Computed mutations in a minibinder against holo-[acyl-carrier-protein] synthase

The binder covers a largely greasy surface formed by neighboring strands of the target, holo-[acyl-carrier-protein] synthase from an Actinomycetes bacterium. Charged side chains border this surface, some of them on nearby helices. The enzyme attaches the phosphopantetheine arm to acyl carrier protein. Structures and binding effects alike are computed by a model, not measured, so whether any design really binds is unknown.

Target sequence: MSQLPGVGIDLLEISRLEVALKRRPGLKLRLFDPGEIEFCERSRRPARQLATRFCAKEATIKALGLRSANMRDIVVCGGGMEPPRILLKGHAARVARDNGVSVSISLTHERGMAAAVAVTTRP

Starting binder, 66 residues: RRFAYLRIELTPDDEVRVSFEGGDVIVSERGRSLRFGDVPPDLSEEEIAILARMAKRAMKIVLASQ

The predicted pose of the binder on its target:
């Protein structure tokens, strides 16, 4: 069915997110699942990891055509030894289920930018 | 955000066509130039290159899921 956009992409200056998180101490937990924070904070460059995951959430929202979403409902899992994956909760999960789709992602960072793409796929 | 939707097409010449809200972008895998439609004029060449690579990744995911 072609009711969903099916693809989303997002691009972000890593420093922009980093500044926002420093200015608002509670924002990190509003945007990220504790498991995401733990994984990213173990990295040599946490800001890059957080920014790519933020991009993945935004790309997923776009791919599912969500008008508003709780960023905690879109969780990036893996990304170390394993490929990154999306876990959907709440409204986002319902939209995906109702349309019979899963979400696949790809992440990158280059020269101060983070980027992600999200694609809906049928099993 | 500047990217609300992305439409991905595979052309007969094995090009990946990427359309952004408000314009079209053509991505080529055979060294052909990247084309842009109504893309914001302040994107750097590096940002455009990143978007092109991500569009190619999206197309690979789409093709693998068929």
């Amino acid at each position: 069915m072609s009711q969903l956009p099916g693809v989303g992409i997002d691009l972000l200056e890593i420093s922009r997110l980093e500044v926002a998180l420093k200015r608002r101490p509670g924002l990190k937990l509003r945007l990220f699942d504790p498991g995401e924070i733990e994984f990213c904070e173990r990295s040599r460059r946490p800001a890059r990891q957080l920014a790519t995951r933020f991009c993945a959430k935004e790309a997923t929202i776009k791919a599912l055509g969500l008008r508003s979403a709780n960023m905690r409902d879109i969780v990036v899992c893996g990304g170390g030894m394993e490929p990154p994956r999306i876990l959907l909760k709440g409204h986002a999960a319902r939209v995906a289920r109702d349309n019979g789709v899963s979400v696949s992602i790809s992440l990158t960072h280059e020269r101060g930018m983070a980027a992600a793409v999200a694609v809906t796929t049928r099993p | 955000r500047r990217f609300a939707y992305l439409r991905i097409e595979l052309t007969p010449d094995d090009e990946v066509r990427v359309s952004f809200e408000g314009g079209d972008v053509i991505v080529s895998e055979r060294g052909r130039s990247l084309r842009f439609g109504d893309v914001p004029p302040d994107l750097s060449e590096e940002e455009i290159a990143i978007l092109a690579r991500m569009a190619k990744r999206a197309m690979k995911i789409v093709l693998a899921s068929q």

In the starting model, one binder helix supplies most of the contacts. Its Ile50, Leu51, Met54, Ala58 and Ile61 lie against target residues that include Ile9, Leu11, Val117 and Val119. Binder Arg53 pairs with target Glu110, and binder Arg57 hydrogen-bonds to target Ser106 and to the backbone of Leu107. At the binder's N-terminus, Arg1 forms a salt bridge with target Asp10. This design is the first reference; a candidate replaces it only if it ranks better.

The first candidate carries the mutation Ala58 to Gly. Ala58 sits on the binder helix and packs against target Val117. The candidate is predicted to bind worse, and the reference stays. The model gives no reliable placement for the variant. Glycine removes the small nonpolar side chain and tends to loosen a helix, which probably accounts for the loss.

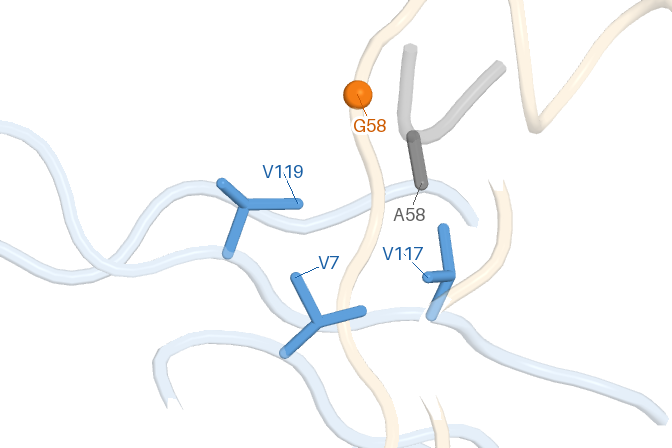
Ala58 to Gly, with the old side chain in gray, the new residue in orange and target Val7, Val117 and Val119 in blue. Only one of the repeated predictions is pictured each time, with dashes for its possible hydrogen bonds; the text goes by what most predictions agree on, which may be fewer bonds.

Next comes Leu51 to Ile, one turn or so earlier on the helix, where leucine packs against target Ile9 and Leu11. The mutation is predicted to be harmless, with affinity about unchanged, and the reference is kept. Isoleucine still meets Leu11 but loses Ile9. Binder Phe3 gains a contact with Leu11, while Glu47 loses its own there and Met54 loses Leu107. The similar size and greasiness of the two side chains probably explain the small effect.

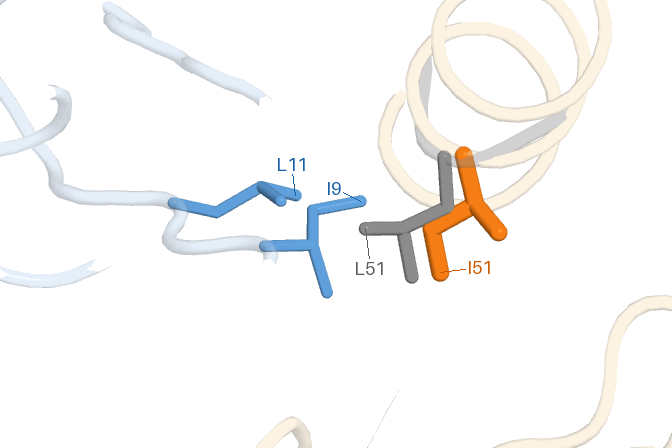
Leu51 to Ile beside target Ile9 and Leu11.

Arg1 to Ile changes the N-terminal loop. Arg1 pairs with target Asp10, hydrogen-bonds to the backbone of Leu11 and packs along Lys62, though its positive charge also lies near target Arg16 and Lys62. The candidate ranks about level with the reference, which does not change. Ile1 instead touches target Leu12 and Phe54, and binder Phe3 now reaches Lys62. A greasy contact seems to compensate for the lost charge pairing.

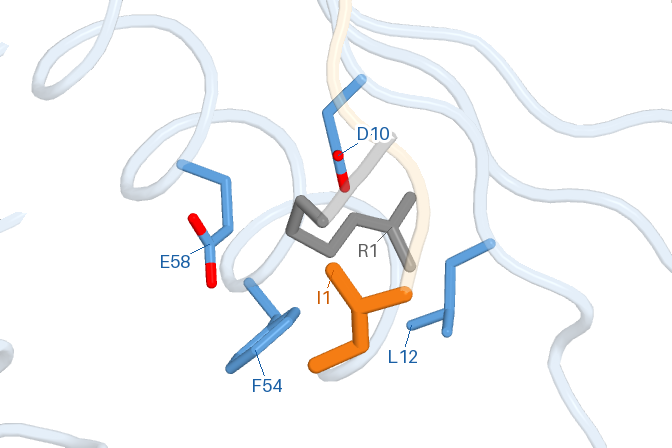
Arg1 to Ile, with target Asp10, Leu12, Phe54 and Glu58.

Position 51 is then mutated from Leu to Glu, again replacing a side chain that packs against target Ile9 and Leu11. This is predicted to be harmful, and the reference remains as it was. No dependable pose emerges. A negative charge is poorly suited to a greasy contact, which is the likely reason.

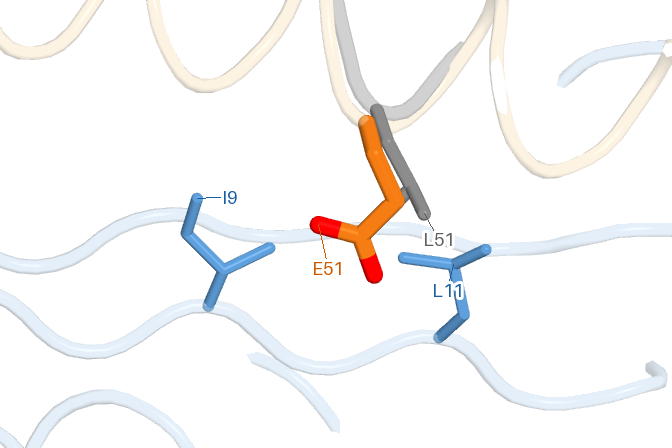
Leu51 to Glu beside target Ile9 and Leu11.

Ile8 to Ala shortens a side chain on the binder's first strand, where isoleucine packs against target Val7. The candidate is predicted to bind more tightly and becomes the new reference. Ala8 contacts both Val7 and Ile9, so the smaller side chain may allow a closer fit between the two surfaces.

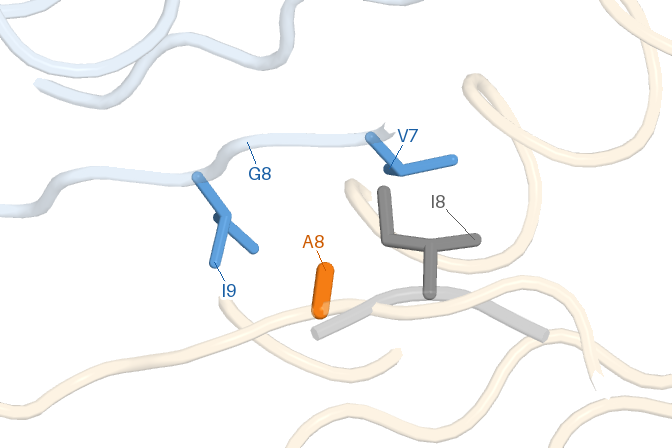
Ile8 to Ala, with target Val7, Gly8 and Ile9.

Ala58 to Gly is tried in this new background, where Ala58 only lightly meets target Val7, Val117 and Val119. It is expected to reduce affinity strongly, and the Ala8 design stays as the reference. Once more the variant has no trustworthy placement. The missing methyl group and a looser helix remain the plausible explanation.

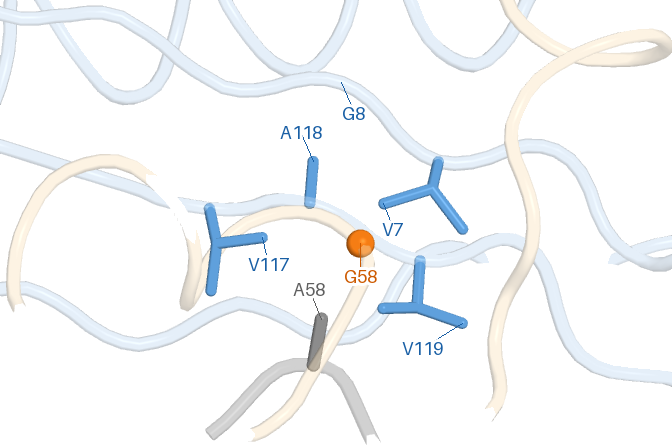
Ala58 to Gly, with target Val7, Gly8, Val117, Ala118 and Val119.

Three helix mutations come together in the next candidate: Glu46 to Ser, Ala49 to Glu and Val62 to Ile. Glu46 forms a salt bridge with target Arg111 but also lies near the like charge of Glu110; Ala49 has no lasting contact, and Val62 only grazes Val119. The combination is predicted to bind much more tightly, and all three mutations carry forward in the new reference. Ser46 and Glu49 make no stable target contact, whereas Ile62 packs against Pro5 and Val119. The larger greasy side chain may contribute, but the three effects are not separated.

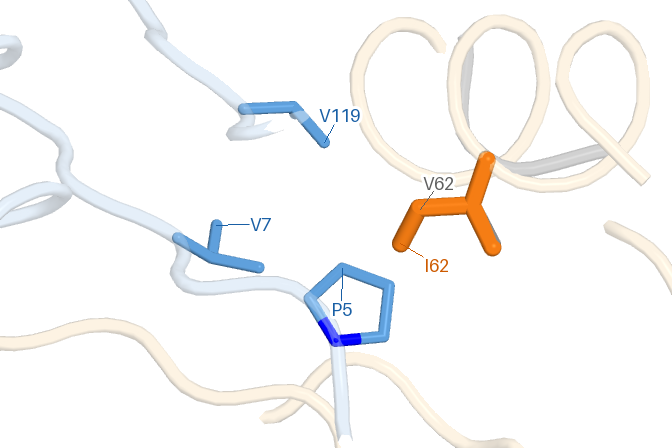
Val62 to Ile, with target Pro5, Val7 and Val119.

Another triple candidate combines Leu6 to Phe, Ala8 to Val and Met54 to Val. In the reference, Leu6 packs against target Ile9 and Asp10, and its backbone hydrogen-bonds to Lys62; Ala8 meets Val7 and Ile9; Met54 spans Ile9, Ser106, Leu107, Thr108, Ala115, Ala116 and Val117. The candidate ranks far worse, so the reference is retained. Phe6 touches Ile9 and Leu11, and Val8 keeps both of its partners, but Val54 retains only Ile9. The salt bridge between binder Arg2 and target Glu13 also disappears. The shorter side chain at 54 may matter, though no single mutation can be blamed.

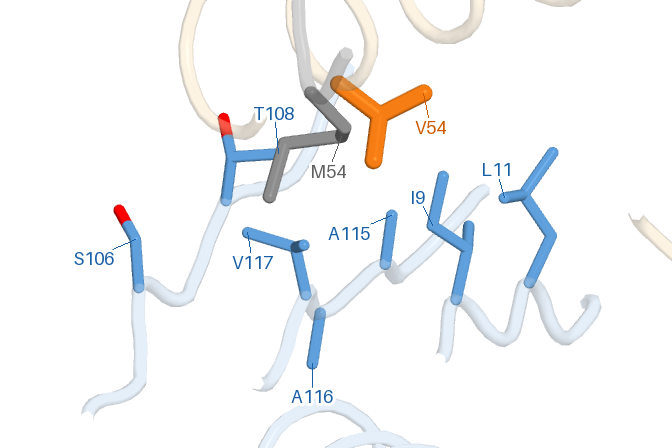
Met54 to Val, with target Ile9, Leu11, Ser106, Thr108, Ala115, Ala116 and Val117.

The following candidate joins Arg7 to Tyr, Glu9 to Arg and Glu47 to Gln. Arg7 lies near the like charge of target Lys62, Glu9 brushes Val7, and Glu47 lightly touches Met113. Together they are predicted to be very harmful, and the reference holds. The binder shifts on the target. Tyr7 and Arg9 find no stable partner, although Gln47 packs against Leu11 and Met113. Binder Arg2 loses Glu13, and Phe3 loses Leu11 and Met113, while Phe36 moves onto Val7 and Ile9. The displaced N-terminal contacts fit the result, but which mutation causes the shift is unresolved.

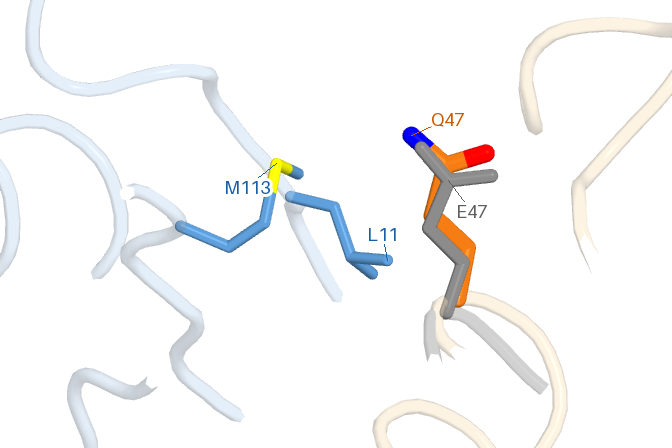
Glu47 to Gln, with target Leu11 and Met113.

Leu10 to Phe enlarges a first-strand residue that packs against target Pro5. The outcome is a large predicted drop in affinity, and the reference is unchanged. Phe10 has no lasting target contact. Elsewhere, Arg2 loses its salt bridge with Glu13 and Leu6 leaves Ile9, while Phe36 reaches Ile9. The bulkier aromatic ring is probably hard to accommodate here.

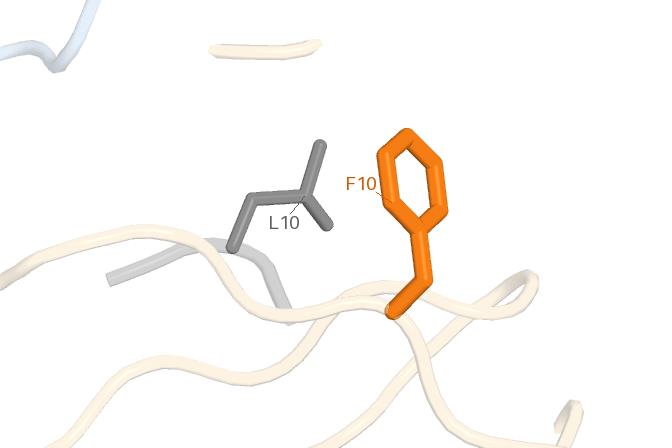
Leu10 to Phe, with no target residue close enough to be drawn.

Ala8 to Thr, Glu47 to Leu and Leu51 to Asn are combined next. Ala8 packs against target Val7 and Ile9, Glu47 lightly meets Met113, and Leu51 covers Ile9 and Leu11. The candidate is predicted to bind much more weakly; the reference remains. The model cannot place the variant reliably. Polar asparagine in a greasy contact may contribute, but the combination does not isolate it.

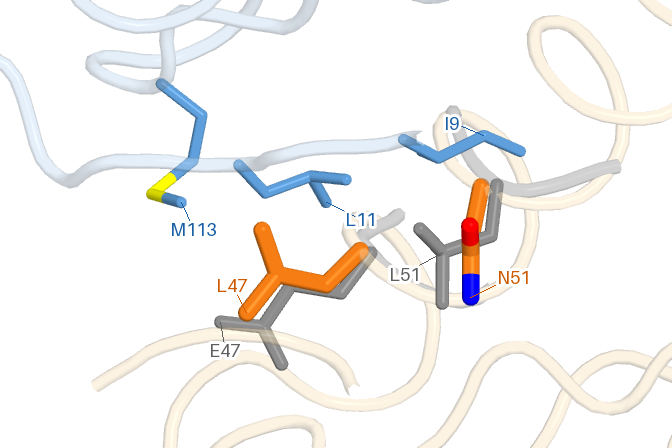
Glu47 to Leu and Leu51 to Asn, with target Ile9, Leu11 and Met113.

Ser65 to Asn alters the far end of the helix, where serine packs against target Thr121. This mutation is predicted to be helpful, and the candidate becomes the new reference. Asn65 keeps Thr121 and adds a hydrogen bond to the backbone of Arg122, although Leu6 loses Ile9. The longer polar side chain plausibly reaches a partner that serine does not.

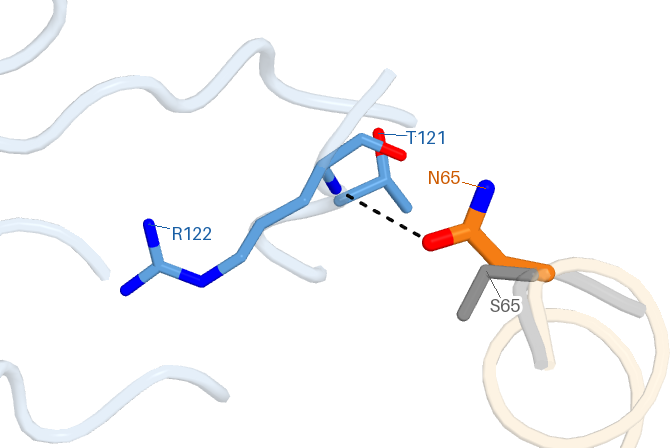
Ser65 to Asn, with target Thr121 and Arg122.

Ala58 to Gly returns in the Asn65 background, where Ala58 packs against target Val117. It ranks far worse, leaving the reference in place. The pose is again unreliable, consistent with the loss of a small nonpolar contact and a less stable helix.

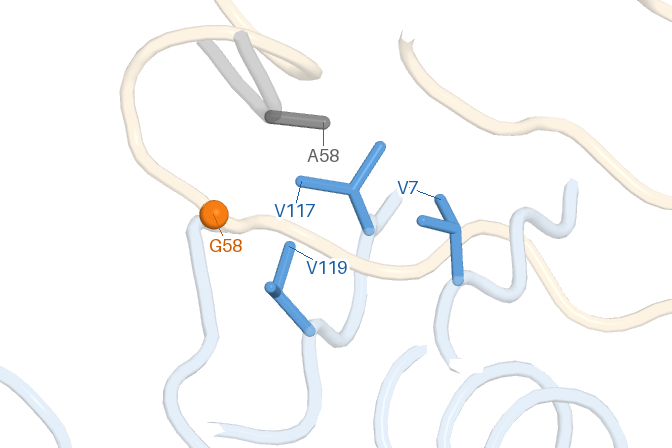
Ala58 to Gly, with target Val7, Val117 and Val119.

Ala8 to Ile puts a large greasy side chain back on the first strand, replacing an alanine that touches target Val7 and Ile9. The candidate is predicted to bind much worse, so Ala8 stays in the reference. Ile8 makes no steady contact; Arg2 loses Glu13, and Phe3 loses Leu11 and Leu12. Its bulk probably disturbs the close fit.

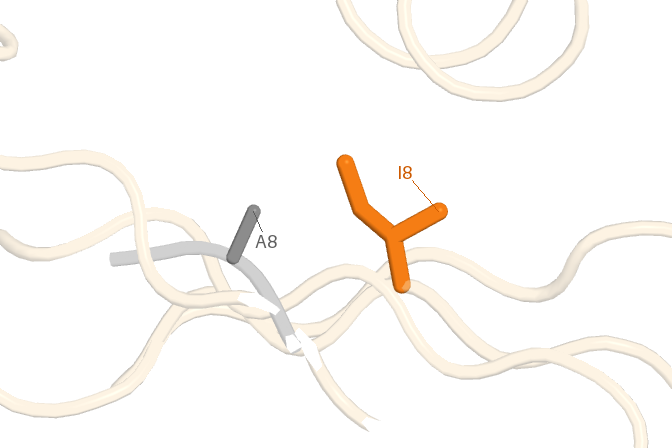
Ala8 to Ile, with no target residue close enough to be drawn.

Phe3 to Arg, Ser44 to Asn and Ala58 to Gly form another combined candidate. Phe3 packs against target Leu11, Leu12 and Met113, and its backbone hydrogen-bonds to Lys62; Ser44 has no lasting contact, and Ala58 meets Val117. A strong reduction in affinity is expected, and the reference survives. No reliable pose appears. Ala58 to Gly is already harmful alone, so the share of the other two mutations stays unknown.

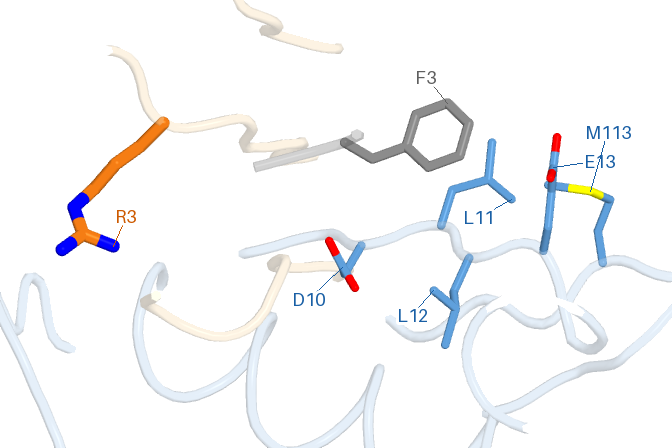
Phe3 to Arg, with target Asp10, Leu11, Leu12, Glu13 and Met113.

Ile50 to Tyr changes a helix residue that packs against target Leu11 and Met113. The candidate is predicted to bind far more weakly, and the reference does not move. The model finds no dependable placement. Tyrosine's larger, partly polar side chain probably suits this greasy contact poorly.

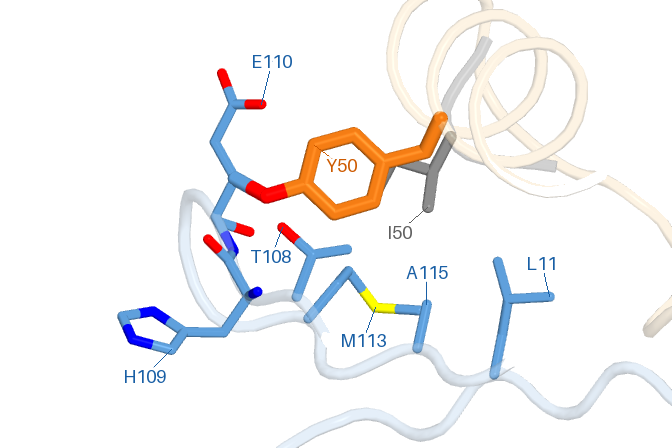
Ile50 to Tyr, with target Leu11, Thr108, His109, Glu110, Met113 and Ala115.

Leu51 to Ile is tested again in the current background, where Leu51 packs against target Ile9 and Leu11. This time it is predicted to be severely harmful, and the reference is kept. Ile51 retains only Leu11, Phe3 loses Leu12, and Glu47 loses Leu11, while Leu6 gains Ile9. Ile9 was also lost from position 51 in the earlier test, so that change alone does not explain the much larger penalty.

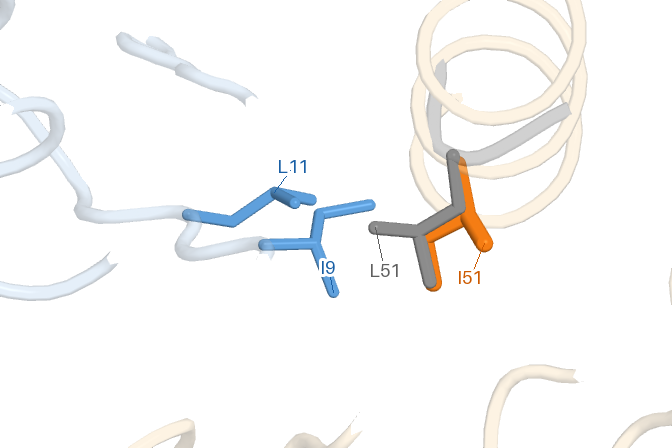
Leu51 to Ile, with target Ile9 and Leu11.

The overall best is therefore the Asn65 design, which combines Ile8 to Ala, Glu46 to Ser, Ala49 to Glu, Val62 to Ile and Ser65 to Asn. It is predicted to bind far more tightly than the starting design, with a confidently modelled interface.

Final binder: RRFAYLRAELTPDDEVRVSFEGGDVIVSERGRSLRFGDVPPDLSESEIEILARMAKRAMKIILANQ

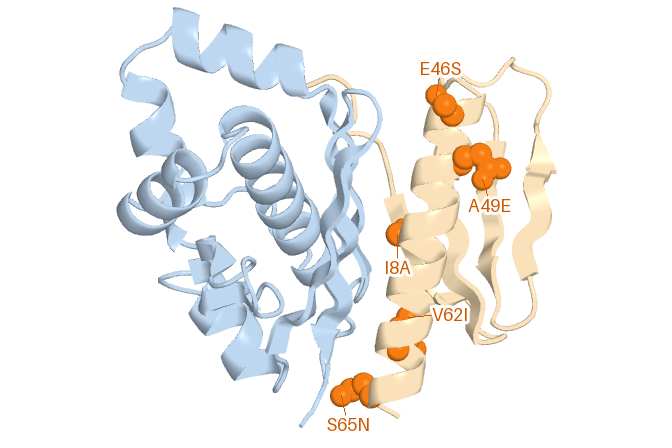
The whole final complex, with the target in pale blue, the binder in pale orange and the side chains that differ from the start as orange spheres.

The predictions favor a binder helix that lays a continuous greasy face on the target's strands. Ile50 and Leu51 serve Leu11, with Ile50 also meeting Met113 and Leu51 meeting Ile9. Tyrosine at 50 and glutamate at 51 are best avoided; isoleucine at 51 is neutral in the starting design but costly in the improved one. Position 58 needs a small side chain that is still alanine, not glycine, a preference that holds in every background tried. Met54 makes broad contacts, and its shortening to valine looks risky, though that was seen only in a combination.

On the first strand, position 8 favors alanine against Val7 and Ile9. Isoleucine there is worse, while valine and threonine appear only in failing combinations. Leucine is preferred over phenylalanine at 10. Near the helix's end, asparagine at 65 is favored for its added hydrogen bond to the backbone of Arg122, and isoleucine at 62 is promising but not proven separately.

Charges belong at the border. Binder Arg2 pairs with target Glu13, Arg53 with Glu110, and Arg57 hydrogen-bonds to Ser106 and the Leu107 backbone; these three were never mutated, so their value is inferred from contacts. The Arg2 pairing vanishes in several much weaker candidates, which makes it worth watching. Arg1 pairs with Asp10, yet isoleucine did about as well there in the starting design. Phe3 offers a greasy contact with Leu11, Leu12 and Met113, but its replacement was not tested alone. Overall, the predictions favor preserving the close greasy fit, adding polar groups where they find a partner at the edge, and avoiding both bulk on the first strand and charge beneath the helix.